Student: The target is a bacterial polymerase nucleotidyl transferase domain-containing protein: MQPLFGLRTEELDIIRGILETAGPELERVAVFGSRAQGNYRPNSDLDLVLYGPLDEKSADRLWTLFQESPLPFSVDVKRYSAIVYLPLRQHIDQVAKPLFVHSAEGWVAEHDPDAAGAYHD

The starting antibody Fv is: VH: QITLKESGPTLVKPTQTLTLTCTFSGFSLDLQEVNISWIRQPPGKALEWLASILWLDIKFNNPSLKSRLTVTKDTSKNQVVLTMTNMDPVDTATYYCARGTEEDNYSVYDYVWGQGTLVTVSS VL: DIQMTQSPSSLSTSVGDRVTITCRASQGISNNLAWYQQKPGKAPKLLIYAASNLQSGVASRFSGSGSGTDFTFTISSLQPEDVATYFCQQFNSSPSTFGQGTKLEIK

Co-folded model of the target and the binder:
């Protein structure tokens, strides 16, 4: 089974644990950059876009938790609502792929239903 | 502090390709962390945005110039390079490079500008 | 393309006067607008971002307001060093576009 965006199960668990510290204003998280495009290396940065009405302080706290984490790569976080340049938002809309969504039962991983075609949940 | 300087030819002939270089000074720059734009101003006319290259090599070109423009980063030299093909006398202008803010690259697009370089296109 | 219509094209007024310059966008741009000052032979300097936010290090006599299509730039009390050309830029849509500028002079 291929790892989601090159992320190991252990790494996904670390990311989920950090996201659990966020309030309900963080609604979902997507991957963009090289890991979304499939041209990444194991130590490539993880580029996350954060959706929902969360404020800058919340995003900064998440960034700090990622930097302090045992993840073997850097994590960059960008608030979707803070991207004021419309062509950049449209680019993100086209290339970003879902990673986690917040539900009543916590952060649930999202799978690309078309990825590889081998796994449909 | 951080400064930008445009360099390249000041005179080109019609149909030639213009190559301009934006060089950063003041400290080592991680070009993956900054947004760079190219803007020009024909004599006595309004500024015209040409192209931008963002922190993930995301590129936007002005559609009115179609595929004449290429922007690349050369991190080993702290440079961003603009290439513009098929130059015409109407492309005579002062060319500027500019960068977004380091602290909040979401809220302001063109924070620091270079001094500009005049490029004259004449047969 | 979003056209930015700036007015007036030139303005001559006295030290201490209130100066008002406007930009109108051909379609809505939310607050995605910046104001710049350019002195002869110099690079543009950012004054106002996101329509109303004063850039760090910029004098408090400068201000901006508006959203949507109509934007106003104000100098509350004109100083001699404010002689320059002023222009707006929208960064809501590609291509990013500029107003044609307002040349400000002192009588």
């Amino acid at each position: 089974m291929q790892p989601l965006f090159g992320l190991r199960t252990e790494e996904l668990d670390i990311i989920r644990g950090i996201l659990e510290t966020a309030g309900p204003e963080l609604e979902r998280v997507a991957v963009f950059g090289s890991r979304a495009q499939g041209n990444y290396r194991p130590n490539s940065d993880l580029d996350l876009v954060l959706y929902g009405p969360l404020d800058e302080k919340s995003a900064d706290r998440l960034w700090t938790l990622f930097q302090e984490s045992p993840l073997p790569f850097s994590v960059d976080v960008k608030r979707y609502s803070a991207i004021v340049y419309l062509p950049l938002r449209q680019h993100i809309d086209q290339v970003a792929k879902p990673l986690f969504v917040h539900s009543a039962e916590g952060w649930v991983a999202e799978h690309d239903p078309d990825a590889a075609g081998a796994y449909h949940d | 502090q951080i400064t930008l300087k445009e360099s390249g030819p000041t005179l080109v002939k019609p149909t030639q390709t213009l190559t301009l270089t934006c060089t950063f000074s003041g400290f080592s720059l991680d070009l993956q962390e900054v947004n760079i734009s190219w803007i020009r101003q024909p004599p006595g006319k309004a500024l015209e945005w040409l192209a931008s290259i963002l922190w993930l090599d995301i590129k936007f070109n002005n559609p009115s110039l179609k595929s004449r423009l290429t922007v690349t980063k050369d991190t080993s030299k702290n440079q961003v390079v603009l290439t513009m093909t098929n130059m015409d006398p109407v492309d005579t202008a002062t060319y500027y490079c500019a960068r977004g803010t380091e602290e909040d690259n979401y809220s302001v697009y063109d924070y620091v500008w270079g001094q500009g370089t005049l490029v004259t296109v004449s047969s | 393309d979003i056209q930015m219509t700036q007015s007036p094209s030139s303005l001559s007024t006295s030290v201490g006067d209130r100066v008002t310059i406007t930009c109108r966008a051909s379609q809505g741009i939310s607050n995605n607008l910046a104001w710049y000052q350019q002195k002869p032979g110099k690079a543009p300097k950012l004054l106002i971002y996101a329509a109303s936010n004063l850039q760090s290090g910029v004098a408090s006599r400068f201000s901006g307001s508006g959203s949507g299509t109509d934007f106003t730039f104000t100098i509350s009390s004109l100083q001699p060093e404010d002689v320059a050309t002023y222009f707006c830029q929208q960064f809501n849509s590609s291509p990013s576009t500029f107003g044609q500028g307002t040349k400000l002079e002192i009588k």

All structures here, and every verdict on whether a mutation strengthens, weakens or maintains binding, are computed rather than measured.

Numbering each chain sequentially, what does heavy-chain Y106E do?

Tutor: Tyr106, in CDR-H3, rests against the target's Lys78, Ala82 and Ile83. Predicted affinity decreases. The mutant cannot be placed reliably, but a charged side chain probably suits this largely nonpolar patch poorly, despite the lysine.

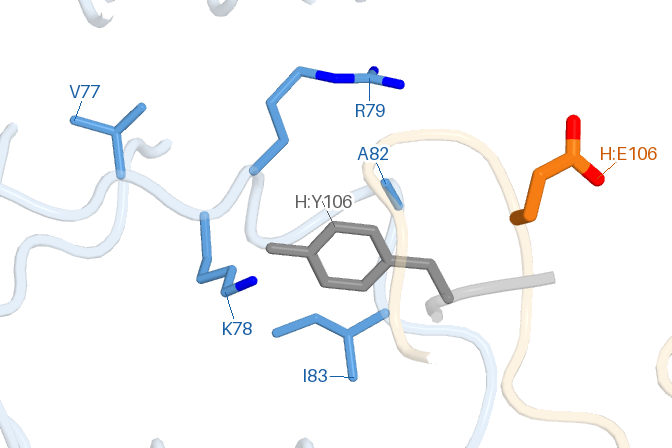
Heavy-chain Y106E overlaid on the baseline pose near target Lys78, Ala82 and Ile83, with the old side chain gray, the new orange and target residues blue. Here and below, any dashes link polar atoms that lie close in one sampled model; the text follows the consensus of the predictions, so the two can differ.

Student: What about heavy-chain I58H?

Tutor: Ile58, in CDR-H2, touches target Leu88 and His91. Predicted affinity is lower, and no dependable pose emerges. A polar imidazole may be a poor substitute for hydrocarbon here.

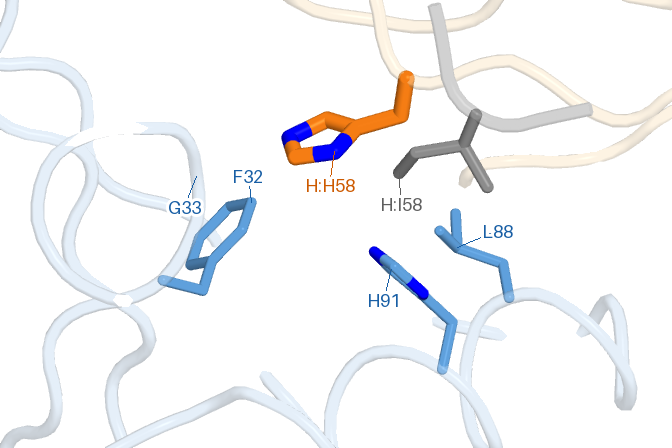
Heavy-chain I58H beside target Leu88 and His91.

Student: And heavy-chain F60M?

Tutor: Phe60, also in CDR-H2, lies against target Tyr85, Pro87 and Leu88. This is a predicted loss. The geometry is uncertain, though flexible methionine plausibly misses the flat face that phenylalanine offers the tyrosine and proline rings.

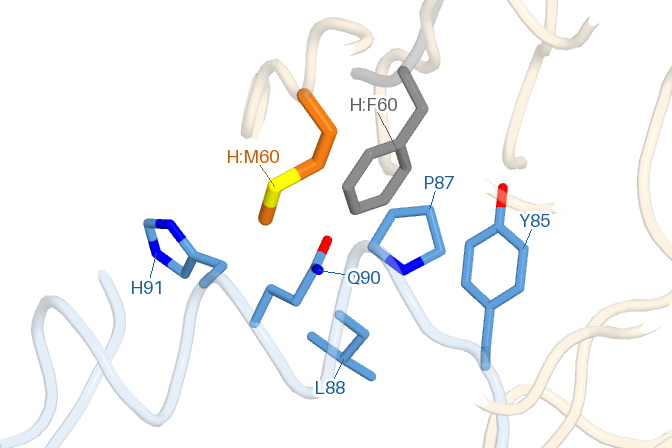
Heavy-chain F60M with target Tyr85, Pro87 and Leu88.

Student: What happens with light-chain N92Y?

Tutor: Asn92, in CDR-L3, makes a backbone-to-backbone hydrogen bond with target Leu86. Predicted affinity increases greatly, and this mutant becomes the baseline. Tyr92 keeps the bond and also packs against Leu86, while heavy-chain Asn105 gains a hydrogen bond to target Lys78. Covering the leucine with a ring likely contributes.

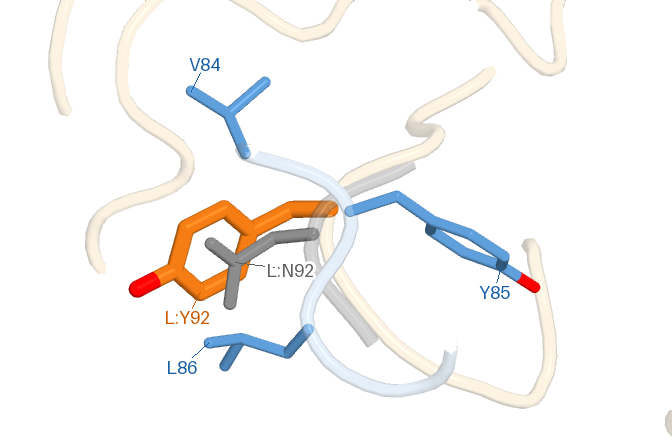
Light-chain N92Y near target Val84, Tyr85 and Leu86.

Student: How does heavy-chain Y106E fare on this baseline?

Tutor: Tyr106 still meets target Lys78, Ala82 and Ile83, and predicted affinity again decreases. Glu106 finds no lasting contact, and heavy-chain Asn105 loses its bond to Lys78. That suggests the patch rewards nonpolar packing more than an opposite charge.

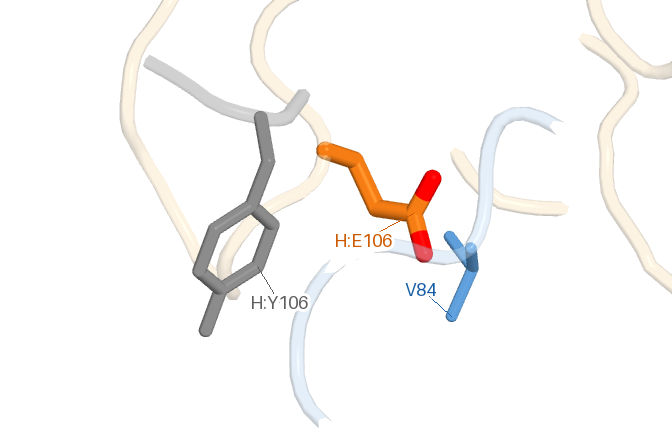
Heavy-chain Y106E near target Val84, with the baseline overlaid on the mutant's pose.

Student: What about heavy-chain V108R?

Tutor: Val108, in CDR-H3, leans on target Tyr85. The predicted loss is large. There is no trustworthy pose, but arginine may be too long and too charged for this spot.

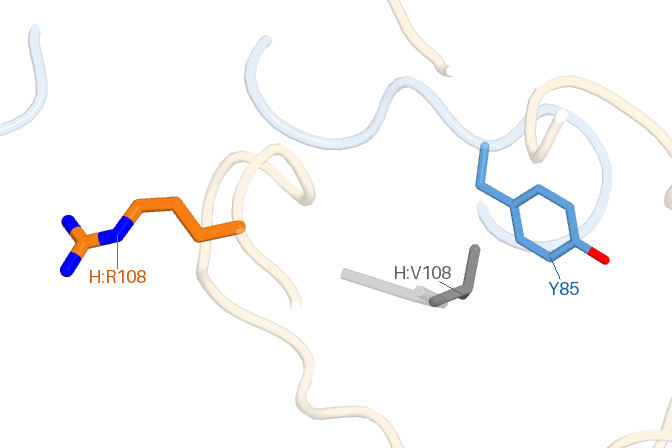
Heavy-chain V108R overlaid on the baseline pose beside target Tyr85.

Student: And heavy-chain Y106L?

Tutor: This replaces the ring lying on target Lys78, Ala82 and Ile83. Predicted affinity is higher, so the mutation joins the baseline. Leu106 reaches the same three residues, suggesting that a compact hydrophobic group fits well and that neither ring nor hydroxyl is needed.

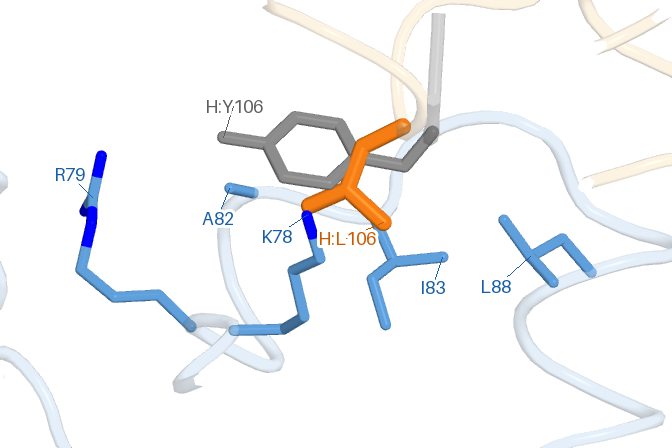
Heavy-chain Y106L with target Lys78, Ala82 and Ile83.

Student: What does heavy-chain W55E do?

Tutor: Trp55, in CDR-H2, spans target Phe32, Lys78 and Leu88. Predicted affinity decreases sharply, and the mutant's placement is unresolved. Glutamate presumably cannot replace the indole's broad nonpolar surface.

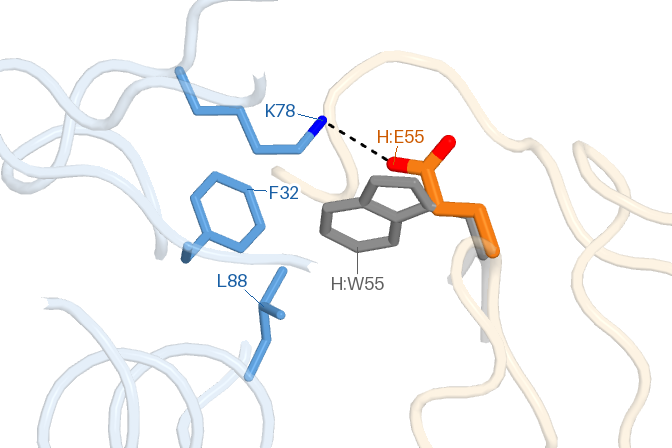
Heavy-chain W55E among target Phe32, Lys78 and Leu88.

Student: How about heavy-chain I36V with light-chain F91K/S93T?

Tutor: Ile36, in CDR-H1, has no persistent target contact. In CDR-L3, Phe91 grazes target Tyr85, and Ser93 grazes Tyr85 and Pro87. Together the mutations give a predicted gain, and all three enter the baseline.

Val36 still lacks a stable contact, Lys91 still only brushes Tyr85, and Thr93 adds a faint touch on target Leu86. Light-chain Asn32 and Ser94 lose their packing on target Val84 and Pro87, respectively. These contacts do not explain the result, and no single mutation can take the credit.

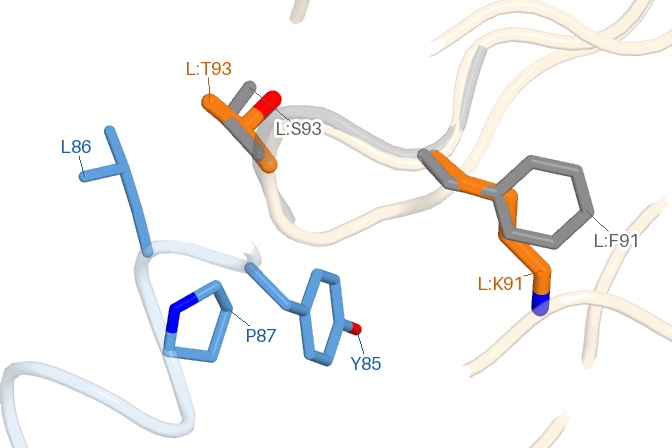
Light-chain F91K/S93T near target Tyr85, Leu86 and Pro87.

Student: What happens with heavy-chain W55L?

Tutor: Trp55 still covers target Phe32, Lys78 and Leu88. Predicted affinity is much lower. Leu55 merely skims Lys78, so hydrophobicity alone seems insufficient without tryptophan's reach.

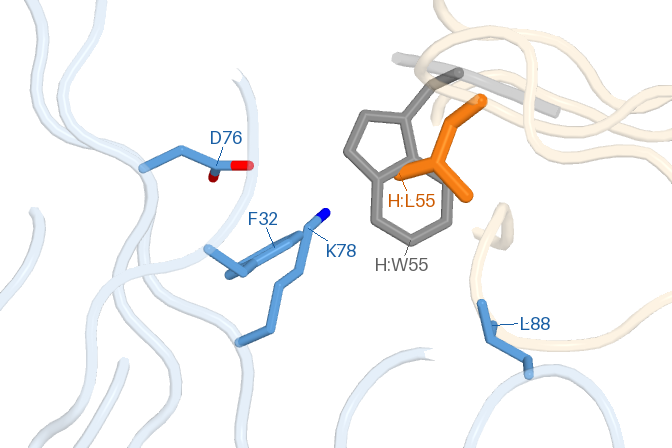
Heavy-chain W55L with target Phe32, Lys78 and Leu88.

Student: And heavy-chain I58N/V108L with light-chain Y92I?

Tutor: In this baseline, Ile58 touches target His91, Val108 touches Tyr85, and Tyr92 holds Leu86 through packing and its backbone bond. The result is a large predicted loss, without a credible pose. Added polarity at 58 or altered shape at the other sites could be responsible, but their effects cannot be separated.

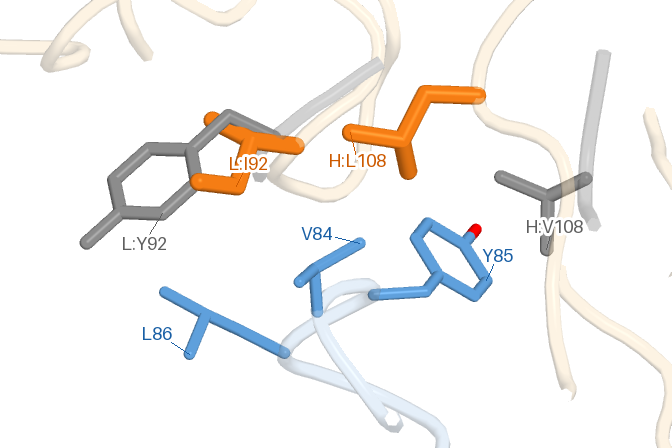
Light-chain Y92I and heavy-chain V108L near target Val84, Tyr85 and Leu86.

Student: What about heavy-chain I58Q/F60Y/N105W?

Tutor: Ile58 meets target His91, Phe60 sits on Tyr85 and Pro87, and Asn105, in CDR-H3, hydrogen-bonds to Lys78. Predicted affinity decreases steeply. The complex cannot be modelled with confidence. Tryptophan lacks asparagine's side-chain acceptor, and the other mutations add polar groups at packing sites, so any of them might contribute.

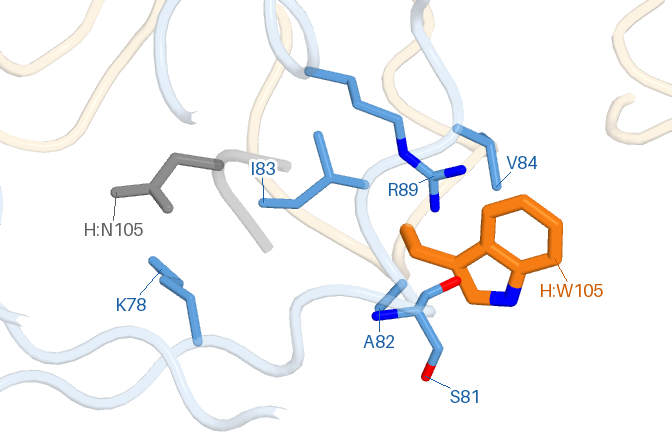
Heavy-chain N105W overlaid on the baseline pose near target Lys78, Ala82 and Ile83.

Student: How does heavy-chain W55Y/L106W with light-chain Y92I fare?

Tutor: Trp55 contacts target Phe32, Lys78 and Leu88; Leu106 contacts Lys78, Ala82 and Ile83; and Tyr92 engages Leu86. Predicted affinity is far lower.

Tyr55 retains only Lys78, while Trp106 spreads over target Phe32, Val49, Lys78, Ile83, Leu88 and Ile92. Light-chain Ile92 preserves both the backbone bond and the packing with Leu86, and light-chain Asn32 regains target Val84. Perhaps the new tryptophan cannot compensate for the one removed, though the cause is not isolated. Touching more residues need not mean fitting better.

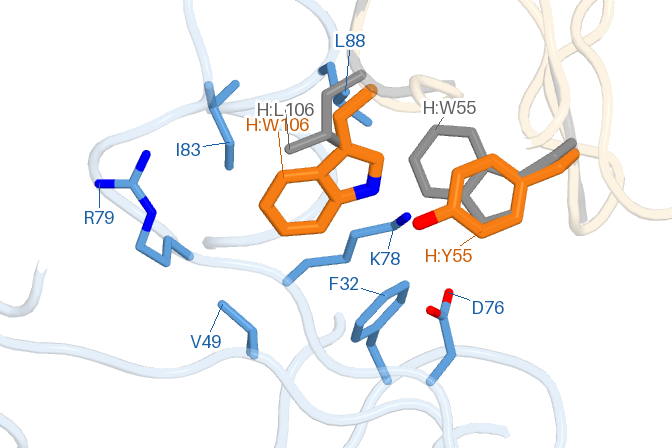
Heavy-chain W55Y/L106W among target Phe32, Val49, Lys78, Ile83 and Leu88.

Student: What does heavy-chain L54I do?

Tutor: Leu54, in CDR-H2, presses against target Leu88. A large predicted loss follows. Ile54 still reaches Leu88, but heavy-chain Asn105 loses its bond to target Lys78, heavy-chain Leu106 leaves target Ala82, and heavy-chain Glu33 comes near the similarly charged target Asp76. Branching closer to the backbone may shift how the loops sit.

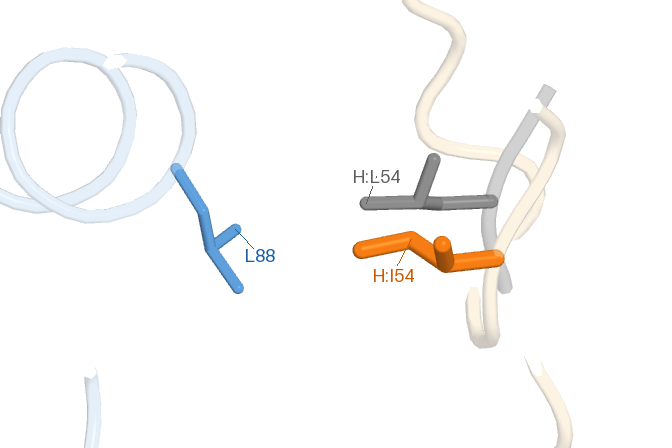
Heavy-chain L54I beside target Leu88.

Student: And heavy-chain L56W/I58Q/L106W?

Tutor: Leu56, in CDR-H2, lies against target Phe32 and Asp47, Ile58 against His91, and Leu106 against Lys78, Ala82 and Ile83. Predicted affinity decreases greatly, with no reliable arrangement to inspect. Two extra tryptophans might crowd the interface, or glutamine might be too polar.

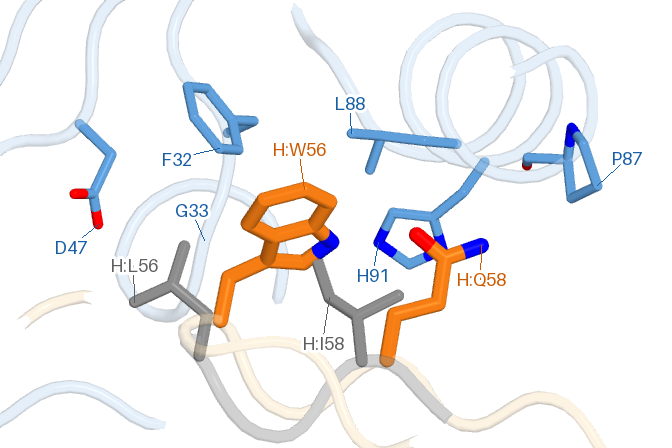
Heavy-chain L56W/I58Q overlaid on the baseline pose near target Phe32, Asp47 and His91.

Student: What about heavy-chain F60W?

Tutor: Phe60 rests on target Tyr85 and Pro87. Predicted affinity is much lower. Trp60 keeps both and adds Leu88, so the contacts alone do not account for this. Since methionine also fares worse, the site may prefer phenylalanine's particular size and shape.

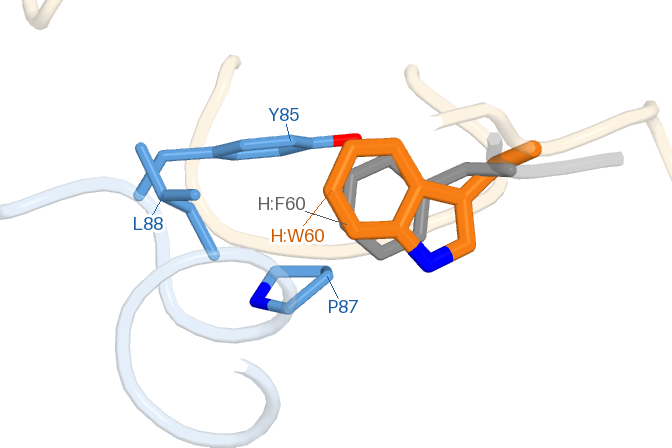
Heavy-chain F60W with target Tyr85, Pro87 and Leu88.

Student: Which design comes out best overall?

Tutor: The one carrying heavy-chain I36V/Y106L and light-chain F91K/N92Y/S93T. Its predicted affinity is far higher than the starting antibody's, and its interface is modelled confidently. Its sequence is: VH: QITLKESGPTLVKPTQTLTLTCTFSGFSLDLQEVNVSWIRQPPGKALEWLASILWLDIKFNNPSLKSRLTVTKDTSKNQVVLTMTNMDPVDTATYYCARGTEEDNLSVYDYVWGQGTLVTVSS VL: DIQMTQSPSSLSTSVGDRVTITCRASQGISNNLAWYQQKPGKAPKLLIYAASNLQSGVASRFSGSGSGTDFTFTISSLQPEDVATYFCQQKYTSPSTFGQGTKLEIK

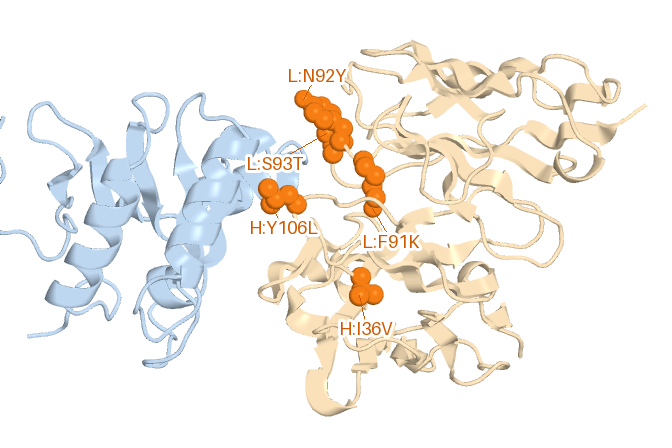
The whole final complex, with the target pale blue, the binder pale orange and side chains that differ from the start as orange spheres.

Student: So what does this target want from a binder?

Tutor: The predictions favor closely fitted, mostly nonpolar side chains. In heavy-chain CDR-H2, that means broad Trp55 across target Phe32, Lys78 and Leu88, and the Phe60 ring on Tyr85 and Pro87. Around them sit aliphatic residues: Leu54 on target Leu88, Leu56 on Phe32 and Asp47, and Ile58 on His91.

In CDR-H3, they favor compact Leu106 on target Lys78, Ala82 and Ile83, and small Val108 on Tyr85, with polar Asn105 hydrogen-bonding to Lys78. At light-chain 92, they favor tyrosine, which adds packing to the backbone bond with target Leu86.

They argue against glutamate at heavy-chain 55 or 106, arginine at 108, a smaller residue at 55, isoleucine at 54, and methionine or tryptophan at 60. Polar replacements at heavy-chain 58 also look unfavorable, although only histidine appears on its own.